# Side-chain choices for a nanobody against a bacterial calcium binding protein

How can one binder satisfy acidic, basic and nonpolar groups that lie side by side? This site on a bacterial calcium binding protein combines helices bearing carboxylates with strands that display hydrophobic side chains and arginines. A nanobody covering it must fit its shape and compensate the polar groups that lose contact with water.

Target sequence: MTPPNRAALAALVAEATVDCYNDSECVTGFYTMLDEHLVLPFQTFVSGTEVTVSGIDLTAEECIAVICVRGQWRQRIPILDLPLPTPPPAGAQWVEAYRHWLR

Starting nanobody sequence: EVQLLESGGGLVQPGGSLRLSCAASGFPFEFRRMSWVRQAPGKGPEWVSGISAIDGTTYYADSVKGRFTISRDNSKNTLYLQMNSLRAEDTAVYYCAKGVYEGRRLSPAYRGQGTLVTVSS

Co-folded model of the target and the binder:
């Protein structure tokens, strides 16, 4: 997947935040786009260990997080802290749109 | 394809209880946040409750806190809503929804067909 340019990121942000009236609604909008479009599962490395990214969640603190698994081990990691693999999974443009919105 | 099927609705007197179920398929249920949303006659959709994927943390609208309990059984791909101390204002079609819903719209792609709950004397 080709990384999106600024115009493309702005369009993704506009789509994710349509009809949002505060930051909480906007975060929920980004979660919705990621839940719909980010293709799971995929593998990546966290601190040198290969993990499978198997799920996505929204916490009570309004943090969009992924669920990383390795055997019986499971951990939620904020999606903006997750190293994306090369090439990134389909739908990763929504991670970049979310990152862009927070700047 | 996401498929969600609600059941358990019916007619109940004020103060009564009902348990709603939602059978889920077509996605990895255990790894996704789930919600209940309701729509009263002549009104827009209202988010009722949510449950997180991995740790099962539950969330409730103020209007239902203390009366409703959301739960999930990941081994059966099923979402539940236990409704106690029902009131007339709880009358609505109740929808099971994949993800988080903030009352903007209730797309058929992410919800079931709904189950009607009527609270009346």
């Amino acid at each position: 997947m080709t990384p999106p340019n600024r115009a493309a990121l702005a369009a993704l942000v506009a789509e994710a935040t349509v009809d949002c009236y505060n930051d909480s609604e906007c975060v929920t909008g980004f979660y919705t786009m990621l839940d719909e479009h980010l293709v799971l599962p995929f593998q990546t490395f966290v601190s040198g260990t290969e993990v499978t990214v198997s799920g996505i969640d929204l916490t009570a603190e309004e943090c969009i997080a992924v669920i990383c698994v390795r055997g019986q081990w499971r951990q939620r990691i904020p999606i903006l802290d997750l190293p994306l693999p090369t090439p990134p999974p389909a739908g990763a443009q929504w991670v970049e749109a979310y990152r862009h919105w927070l700047r | 394809e996401v498929q969600l099927l609600e059941s358990g609705g019916g007619l109940v007197q004020p103060g009564g209880s009902l348990r709603l179920s939602c059978a889920a398929s077509g996605f990895p249920f255990e790894f996704r946040r789930m919600s209940w949303v309701r729509q009263a006659p002549g009104k827009g959709p209202e988010w009722v409750s949510g449950i997180s994927a991995i740790d099962g943390t539950t969330y409730y609208a103020d209007s239902v806190k203390g009366r409703f309990t959301i739960s999930r059984d990941n081994s059966k791909n099923t979402l539940y809503l236990q409704m106690n101390s029902l009131r007339a204002e709880d009358t609505a079609v109740y929808y099971c929804a994949k993800g988080v819903y903030e009352g903007r719209r209730l797309s058929p792609a992410y919800r079931g067909q709904g189950t009607l709950v009527t609270v009346s004397s």

All structures and binding outcomes here are computed predictions, not measurements. Residues are numbered sequentially along each chain, without an antibody numbering scheme. Each variant is made from and compared with the reference, meaning the best design so far.

## E30W

Q: Binder Glu30, in CDR1, forms a salt bridge with target Arg74. What happens when it becomes tryptophan?

A: The variant is strongly disfavored by the calculation, and no reliable binding arrangement emerges. Tryptophan can stack against arginine, but here the lost charge pairing or the added bulk probably outweighs any such benefit.

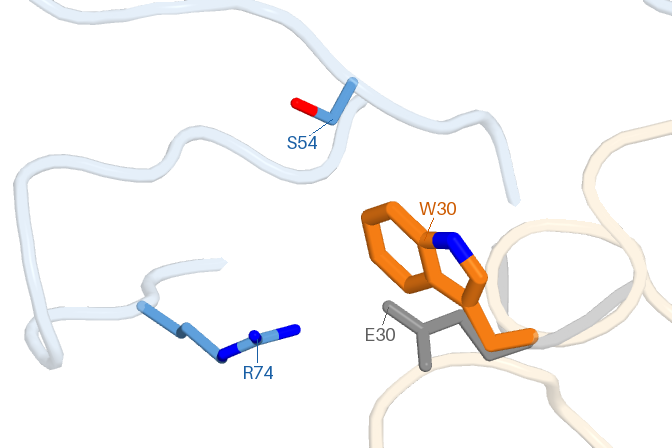
E30W overlaid on the reference pose, with the old side chain gray, the new one orange, and target Ser54 and Arg74 blue. Throughout, dashed lines are the polar contacts of just the one model drawn; the description keeps to bonds found in a majority of the models.

## K98H

Q: In CDR3, binder Lys98 pairs with the carboxylate of target Asp35. How does histidine fare in its place?

A: It underperforms in silico, and the placement of the nanobody becomes uncertain. Histidine is shorter and mostly uncharged at neutral pH, so it probably cannot maintain the salt bridge.

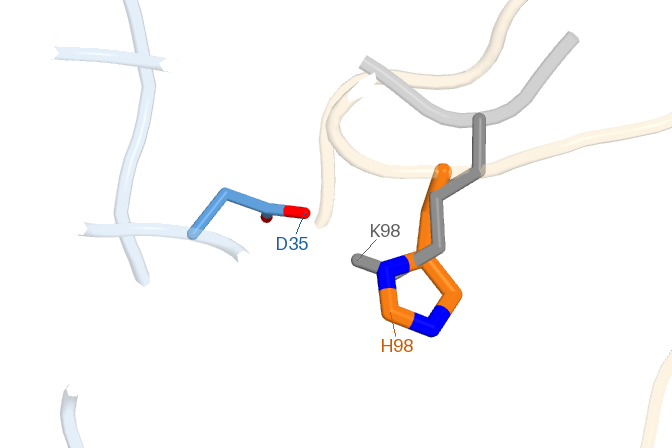
K98H beside target Asp35.

## F31Y

Q: Binder Phe31, in CDR1, rests against target Ser54, Gly55, Ile67 and Val69, and shares a main-chain hydrogen bond with target Ile56. What does adding a hydroxyl do?

A: The substitution is predicted to be severely damaging, leaving no well-defined complex. The hydroxyl may crowd this largely nonpolar patch or be buried without a partner.

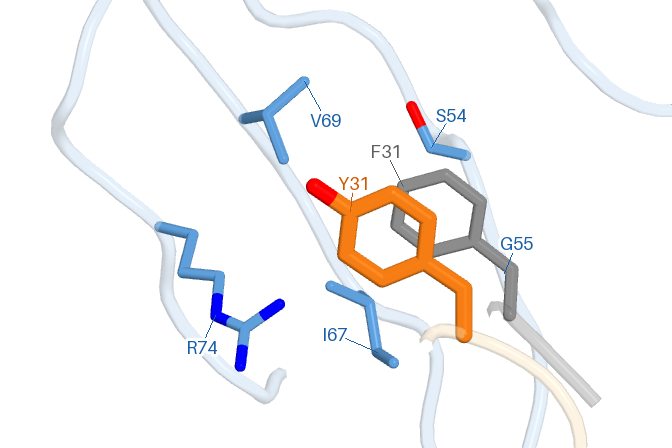
F31Y with target Ser54, Gly55, Ile67, Val69 and Arg74.

## G99V

Q: Binder Gly99, in CDR3, only grazes target Tyr31 and Asp35. What is the effect of valine here?

A: The nanobody is far less likely to bind, by the model, which finds no convincing way to dock it. There may be little room for a side chain, or the loop may need backbone angles that glycine adopts most easily.

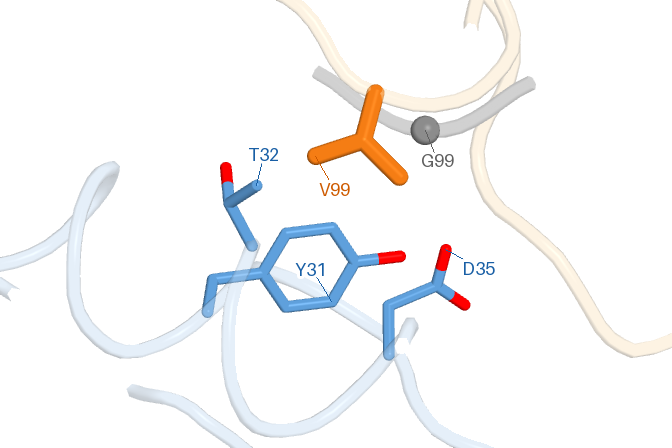
G99V near target Tyr31, Thr32 and Asp35.

## R32E

Q: Binder Arg32, in CDR1, makes a salt bridge to target Asp35 and lies against target Ile56. What follows when glutamate reverses its charge?

A: The variant is predicted to bind much more weakly. Its geometry is too uncertain to interpret, but repulsion between the new carboxylate and target Asp35 is a plausible cause.

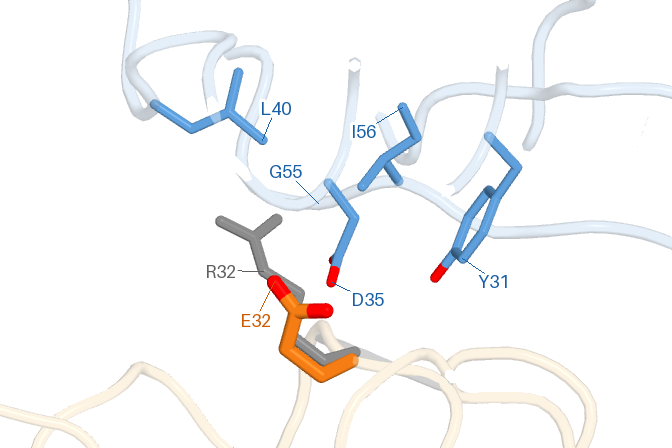
R32E overlaid on the reference pose, with target Tyr31, Asp35, Leu40, Gly55 and Ile56.

## R104I

Q: Binder Arg104, in CDR3, donates a hydrogen bond to the backbone of target Val18. How does isoleucine compare?

A: The calculation heavily disfavors it and settles on no dependable orientation. Isoleucine has no side-chain donor, and its short, branched shape may also suit the loop poorly, so the lost bond need not be the whole explanation.

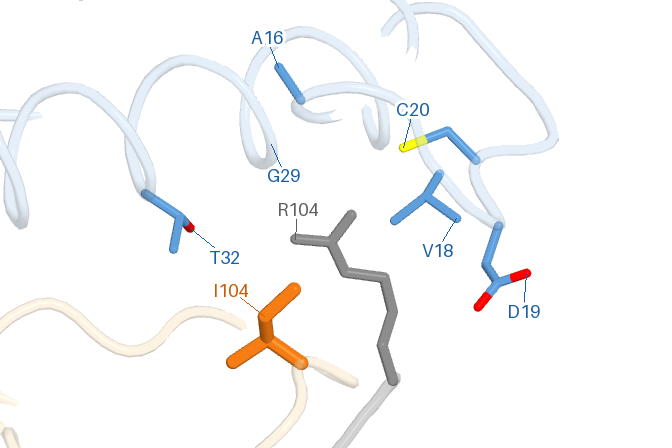
R104I with target Ala16, Val18, Asp19, Cys20, Gly29 and Thr32.

## R32H

Q: What if histidine replaces binder Arg32, the CDR1 partner of target Asp35 and Ile56?

A: This variant underperforms by a wide margin in silico, with no trustworthy bound structure. Histidine brings no negative charge, which suggests that losing arginine's reach and positive charge is costly even without repulsion.

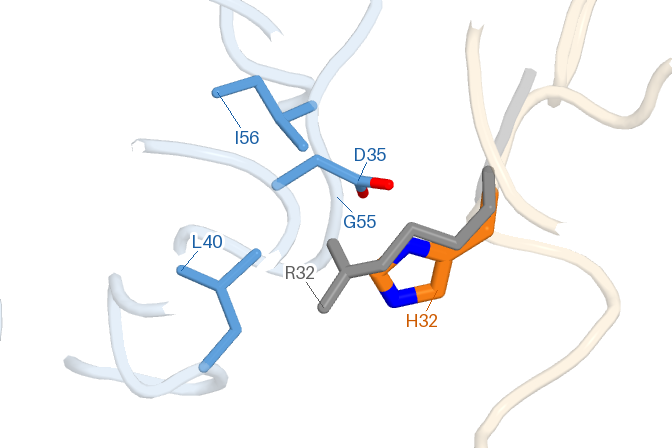
R32H near target Asp35, Leu40, Gly55 and Ile56.

## S52K

Q: Binder Ser52, in CDR2, makes only glancing contact with target Asp57 and Arg76. How does lysine behave there?

A: Binding becomes much less likely, by the model, and the interface is left unresolved. Lysine could in principle pair with the aspartate, but it may be too long for the space and be repelled by the arginine.

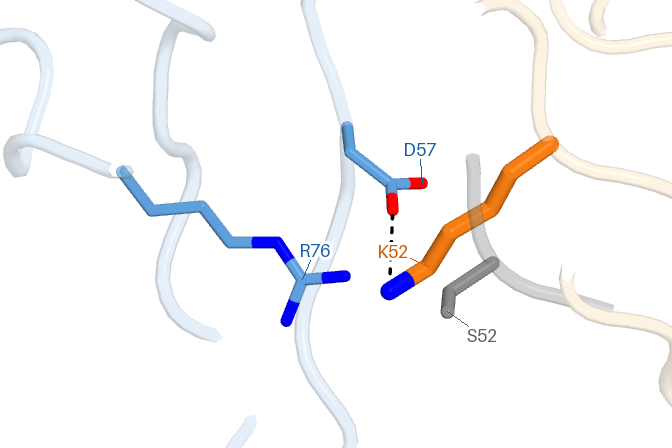
S52K with target Asp57 and Arg76.

## Y59R

Q: Binder Tyr59, in CDR2, leans on target Ala60 and hydrogen bonds to its backbone. What does arginine change?

A: The substitution is predicted to be tolerated, with no clear gain, so the starting design remains the reference. Arg59 trades those contacts for a salt bridge with target Glu62. Elsewhere, binder Arg33 meets target Tyr31 and the backbone of binder Ile54 bonds to target Asp57, while binder Arg105 loses its salt bridge to target Asp19. The gains and losses appear to cancel.

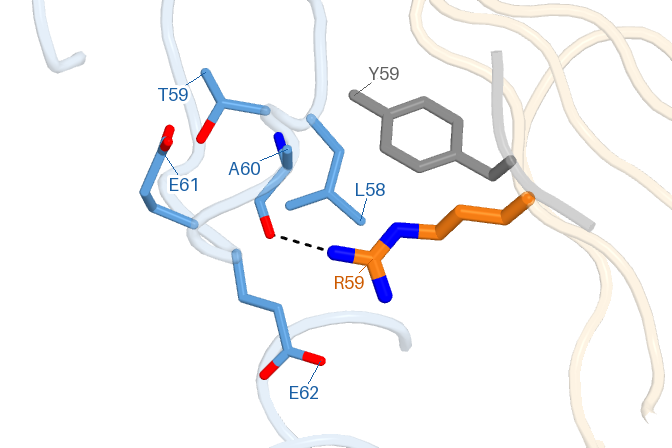
Y59R alongside target Leu58, Thr59, Ala60, Glu61 and Glu62.

## R32I

Q: Binder Arg32 combines a charge pair at target Asp35 with nonpolar contact at target Ile56. What does a purely hydrophobic isoleucine do?

A: It is predicted to be highly damaging, and no credible complex forms in the calculation. Together with glutamate and histidine, this points to a need for a long, positively charged side chain.

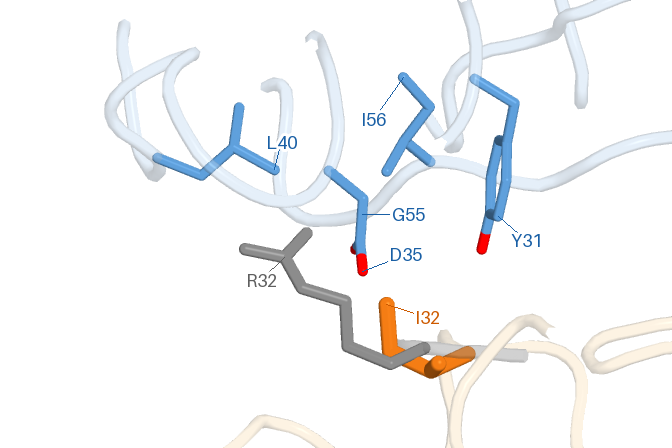
R32I with target Tyr31, Asp35, Leu40, Gly55 and Ile56.

## R33F

Q: Binder Arg33, in CDR1, hydrogen bonds to the backbone of target Leu58. What happens with phenylalanine instead?

A: The variant is favored by the calculation and becomes the reference. The ring lies against target Tyr31 and Leu58, and the Phe33 backbone hydrogen bonds to that tyrosine. In CDR2, binder Ile54 and Tyr59 gain hydrogen bonds to target Asp57 and Thr59, respectively, and binder Asp55 settles against target Arg76. Binder Arg105 loses its salt bridge to target Asp19. An aromatic ring probably covers the tyrosine and leucine better than a charged group does.

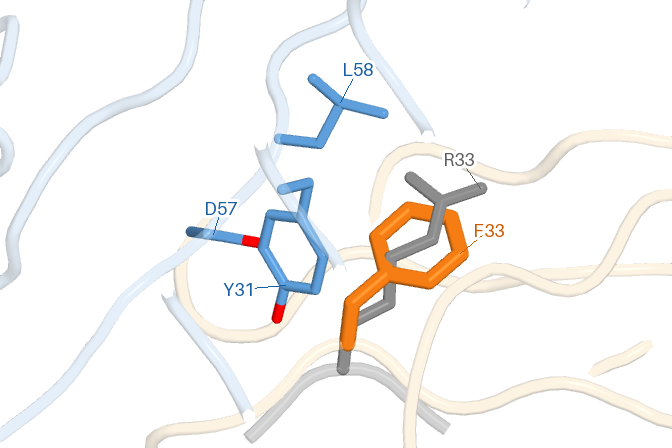
R33F with target Tyr31, Asp57 and Leu58.

## T57R

Q: With R33F in place, binder Thr57 in CDR2 touches target Ala60. What comes of substituting arginine?

A: The variant is predicted to bind more weakly, so threonine stays. Arg57 keeps the alanine contact and adds a salt bridge with target Glu61, while binder Phe31 gains contact with target Arg74. These contacts do not explain the decline.

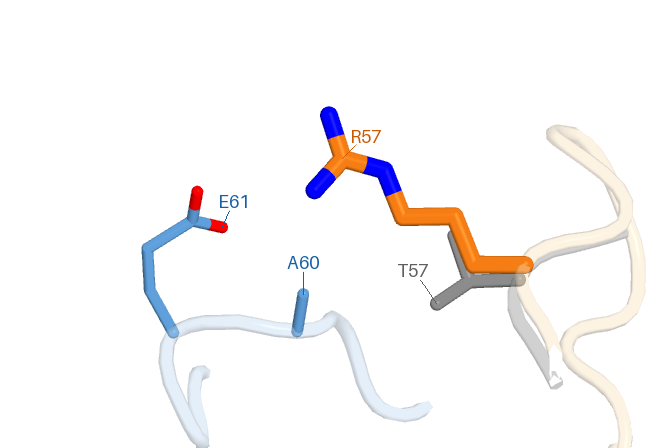
T57R beside target Ala60 and Glu61.

## G99S

Q: Binder Gly99 sits at the edge of contact with target Tyr31 and Asp35. How does serine, small and polar, fare?

A: It is strongly disfavored by the calculation. Ser99 presses against target Asp35, and binder Arg32 loses its hydrogen bond to that residue's backbone. New contacts from binder Phe31 to target Arg74 and binder Ser52 to target Asp57 do not compensate. As with valine, the likely problem is crowding or the loss of glycine's backbone freedom.

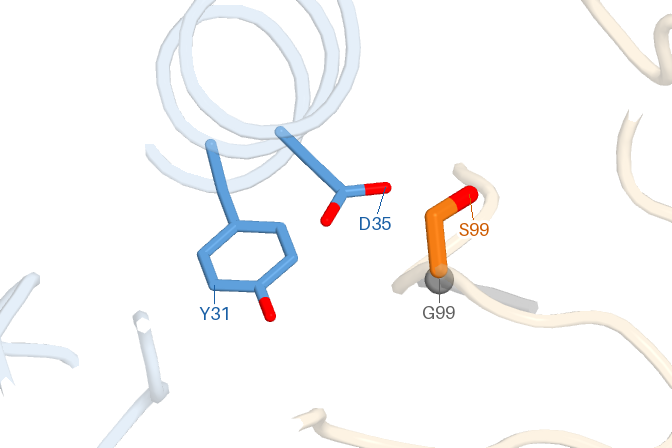
G99S near target Tyr31 and Asp35.

## I54F

Q: In the reference, binder Ile54 of CDR2 contacts target Ile67 and Arg76, and its backbone bonds to target Asp57. What does the larger phenylalanine do?

A: It outperforms the reference by a large margin in silico and is carried forward with R33F. Phe54 keeps those contacts and also reaches target Arg74 and Gln75. Binder Ser52 gains hydrogen bonds to target Asp57 and Arg76, although binder Asp55 no longer lies snugly against that arginine. The broad ring probably covers more of the strand surface, including the nonpolar stems of its long polar side chains.

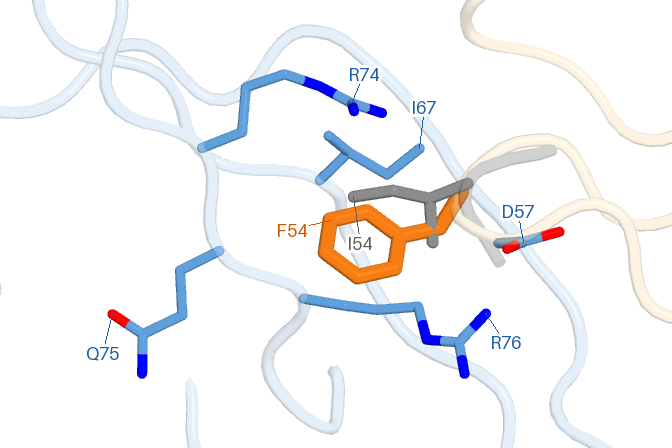
I54F with target Asp57, Ile67, Arg74, Gln75 and Arg76.

## E102R

Q: Binder Glu102, in CDR3, just brushes target Thr28. What follows when arginine reverses its charge?

A: The substitution is predicted to be advantageous and joins R33F/I54F in the reference. Arg102 rests on target Thr28, bonds to it through its own backbone, and forms a salt bridge with target Glu62. Binder Arg104 gives up its hydrogen bond to target Val18. A long cation probably suits this acidic neighborhood better than another carboxylate.

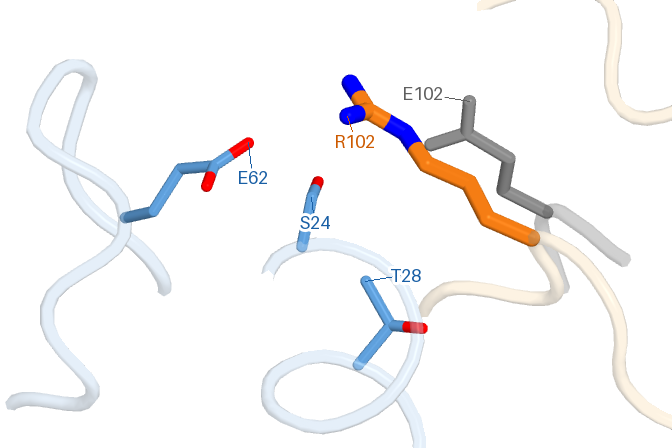
E102R near target Ser24, Thr28 and Glu62.

## D55L

Q: Binder Asp55, in CDR2, forms a salt bridge with target Arg76. How does leucine, similar in shape but nonpolar, compare?

A: The variant is less likely to bind, by the model, and aspartate is retained. Leu55 finds no lasting contact with the target, and binder Ser52 loses its hydrogen bonds to target Asp57 and Arg76. The aspartate may therefore help organize a small polar network.

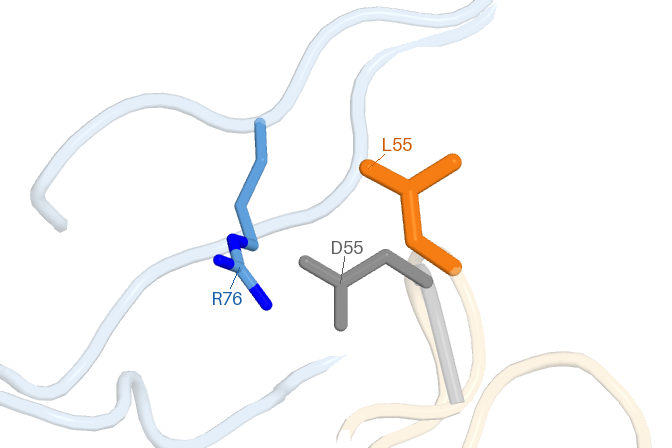
D55L beside target Arg76.

## F33Y

Q: Binder Phe33 lies against target Tyr31 and Leu58, with its backbone bonded to the tyrosine. What does a ring hydroxyl do here?

A: It is predicted to be tolerated but brings no advantage, so phenylalanine stays. Tyr33 preserves the ring contacts without the backbone bond. Binder Tyr59 loses its hydrogen bond to target Leu58 and its contact with target Thr59, and binder Arg102 loses its backbone bond to target Thr28. That these losses cost so little suggests the aromatic packing matters more.

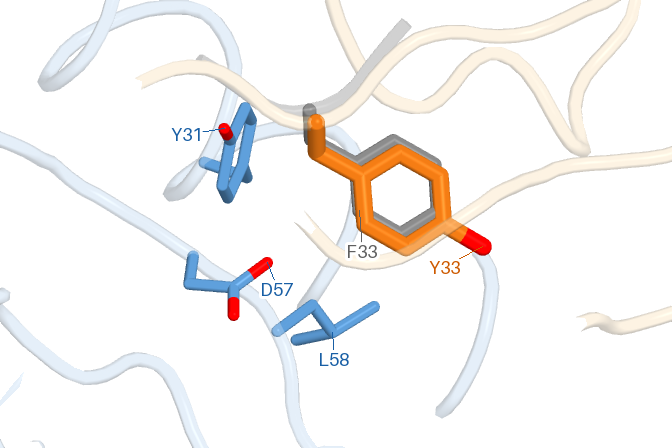
F33Y with target Tyr31, Asp57 and Leu58.

## R33F/I54F/E102R

The best design of the series carries R33F/I54F/E102R. It is predicted to bind much more tightly than the starting nanobody, and its interface is modelled with confidence.

Final sequence: EVQLLESGGGLVQPGGSLRLSCAASGFPFEFRFMSWVRQAPGKGPEWVSGISAFDGTTYYADSVKGRFTISRDNSKNTLYLQMNSLRAEDTAVYYCAKGVYRGRRLSPAYRGQGTLVTVSS

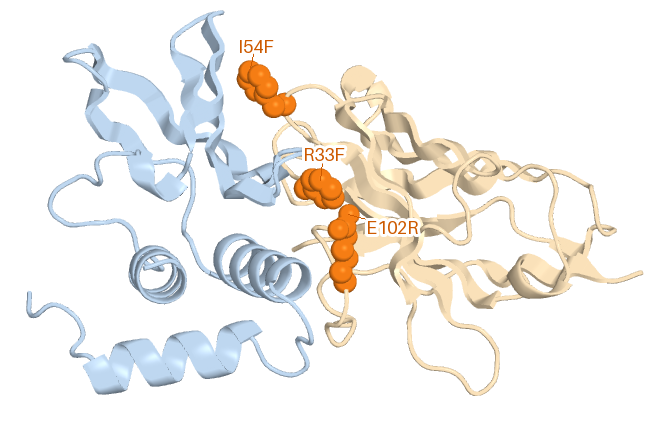
The final complex, with the target pale blue, the binder pale orange, and the side chains changed by R33F/I54F/E102R as orange spheres.

## What this target wants from a binder

The predictions favor aromatic rings on the target's nonpolar surfaces. Binder Phe31 covers target Ile67 and Val69, binder Phe54 spans target Ile67 and Arg74 through Arg76, and binder position 33 meets target Tyr31 and Leu58. Tyrosine is acceptable at binder position 33 but strongly disfavored at 31.

Around these rings, the predictions favor matched charges: binder Arg32 and Lys98 at target Asp35, binder Arg102 at target Glu62, and binder Asp55 at target Arg76. Binder Glu30 and Arg104 are also worth keeping, though each is compared with only one hydrophobic replacement. An extra salt bridge does not guarantee a gain, since arginine makes little difference at binder position 59 and is disfavored at 57.

The changes to avoid, by the model, are removing the positive charges near target Asp35, replacing the favored charged residues with hydrophobic ones, adding a side chain at binder Gly99, and putting a long cation in place of binder Ser52. A small residue with little contact does not necessarily mark space to fill.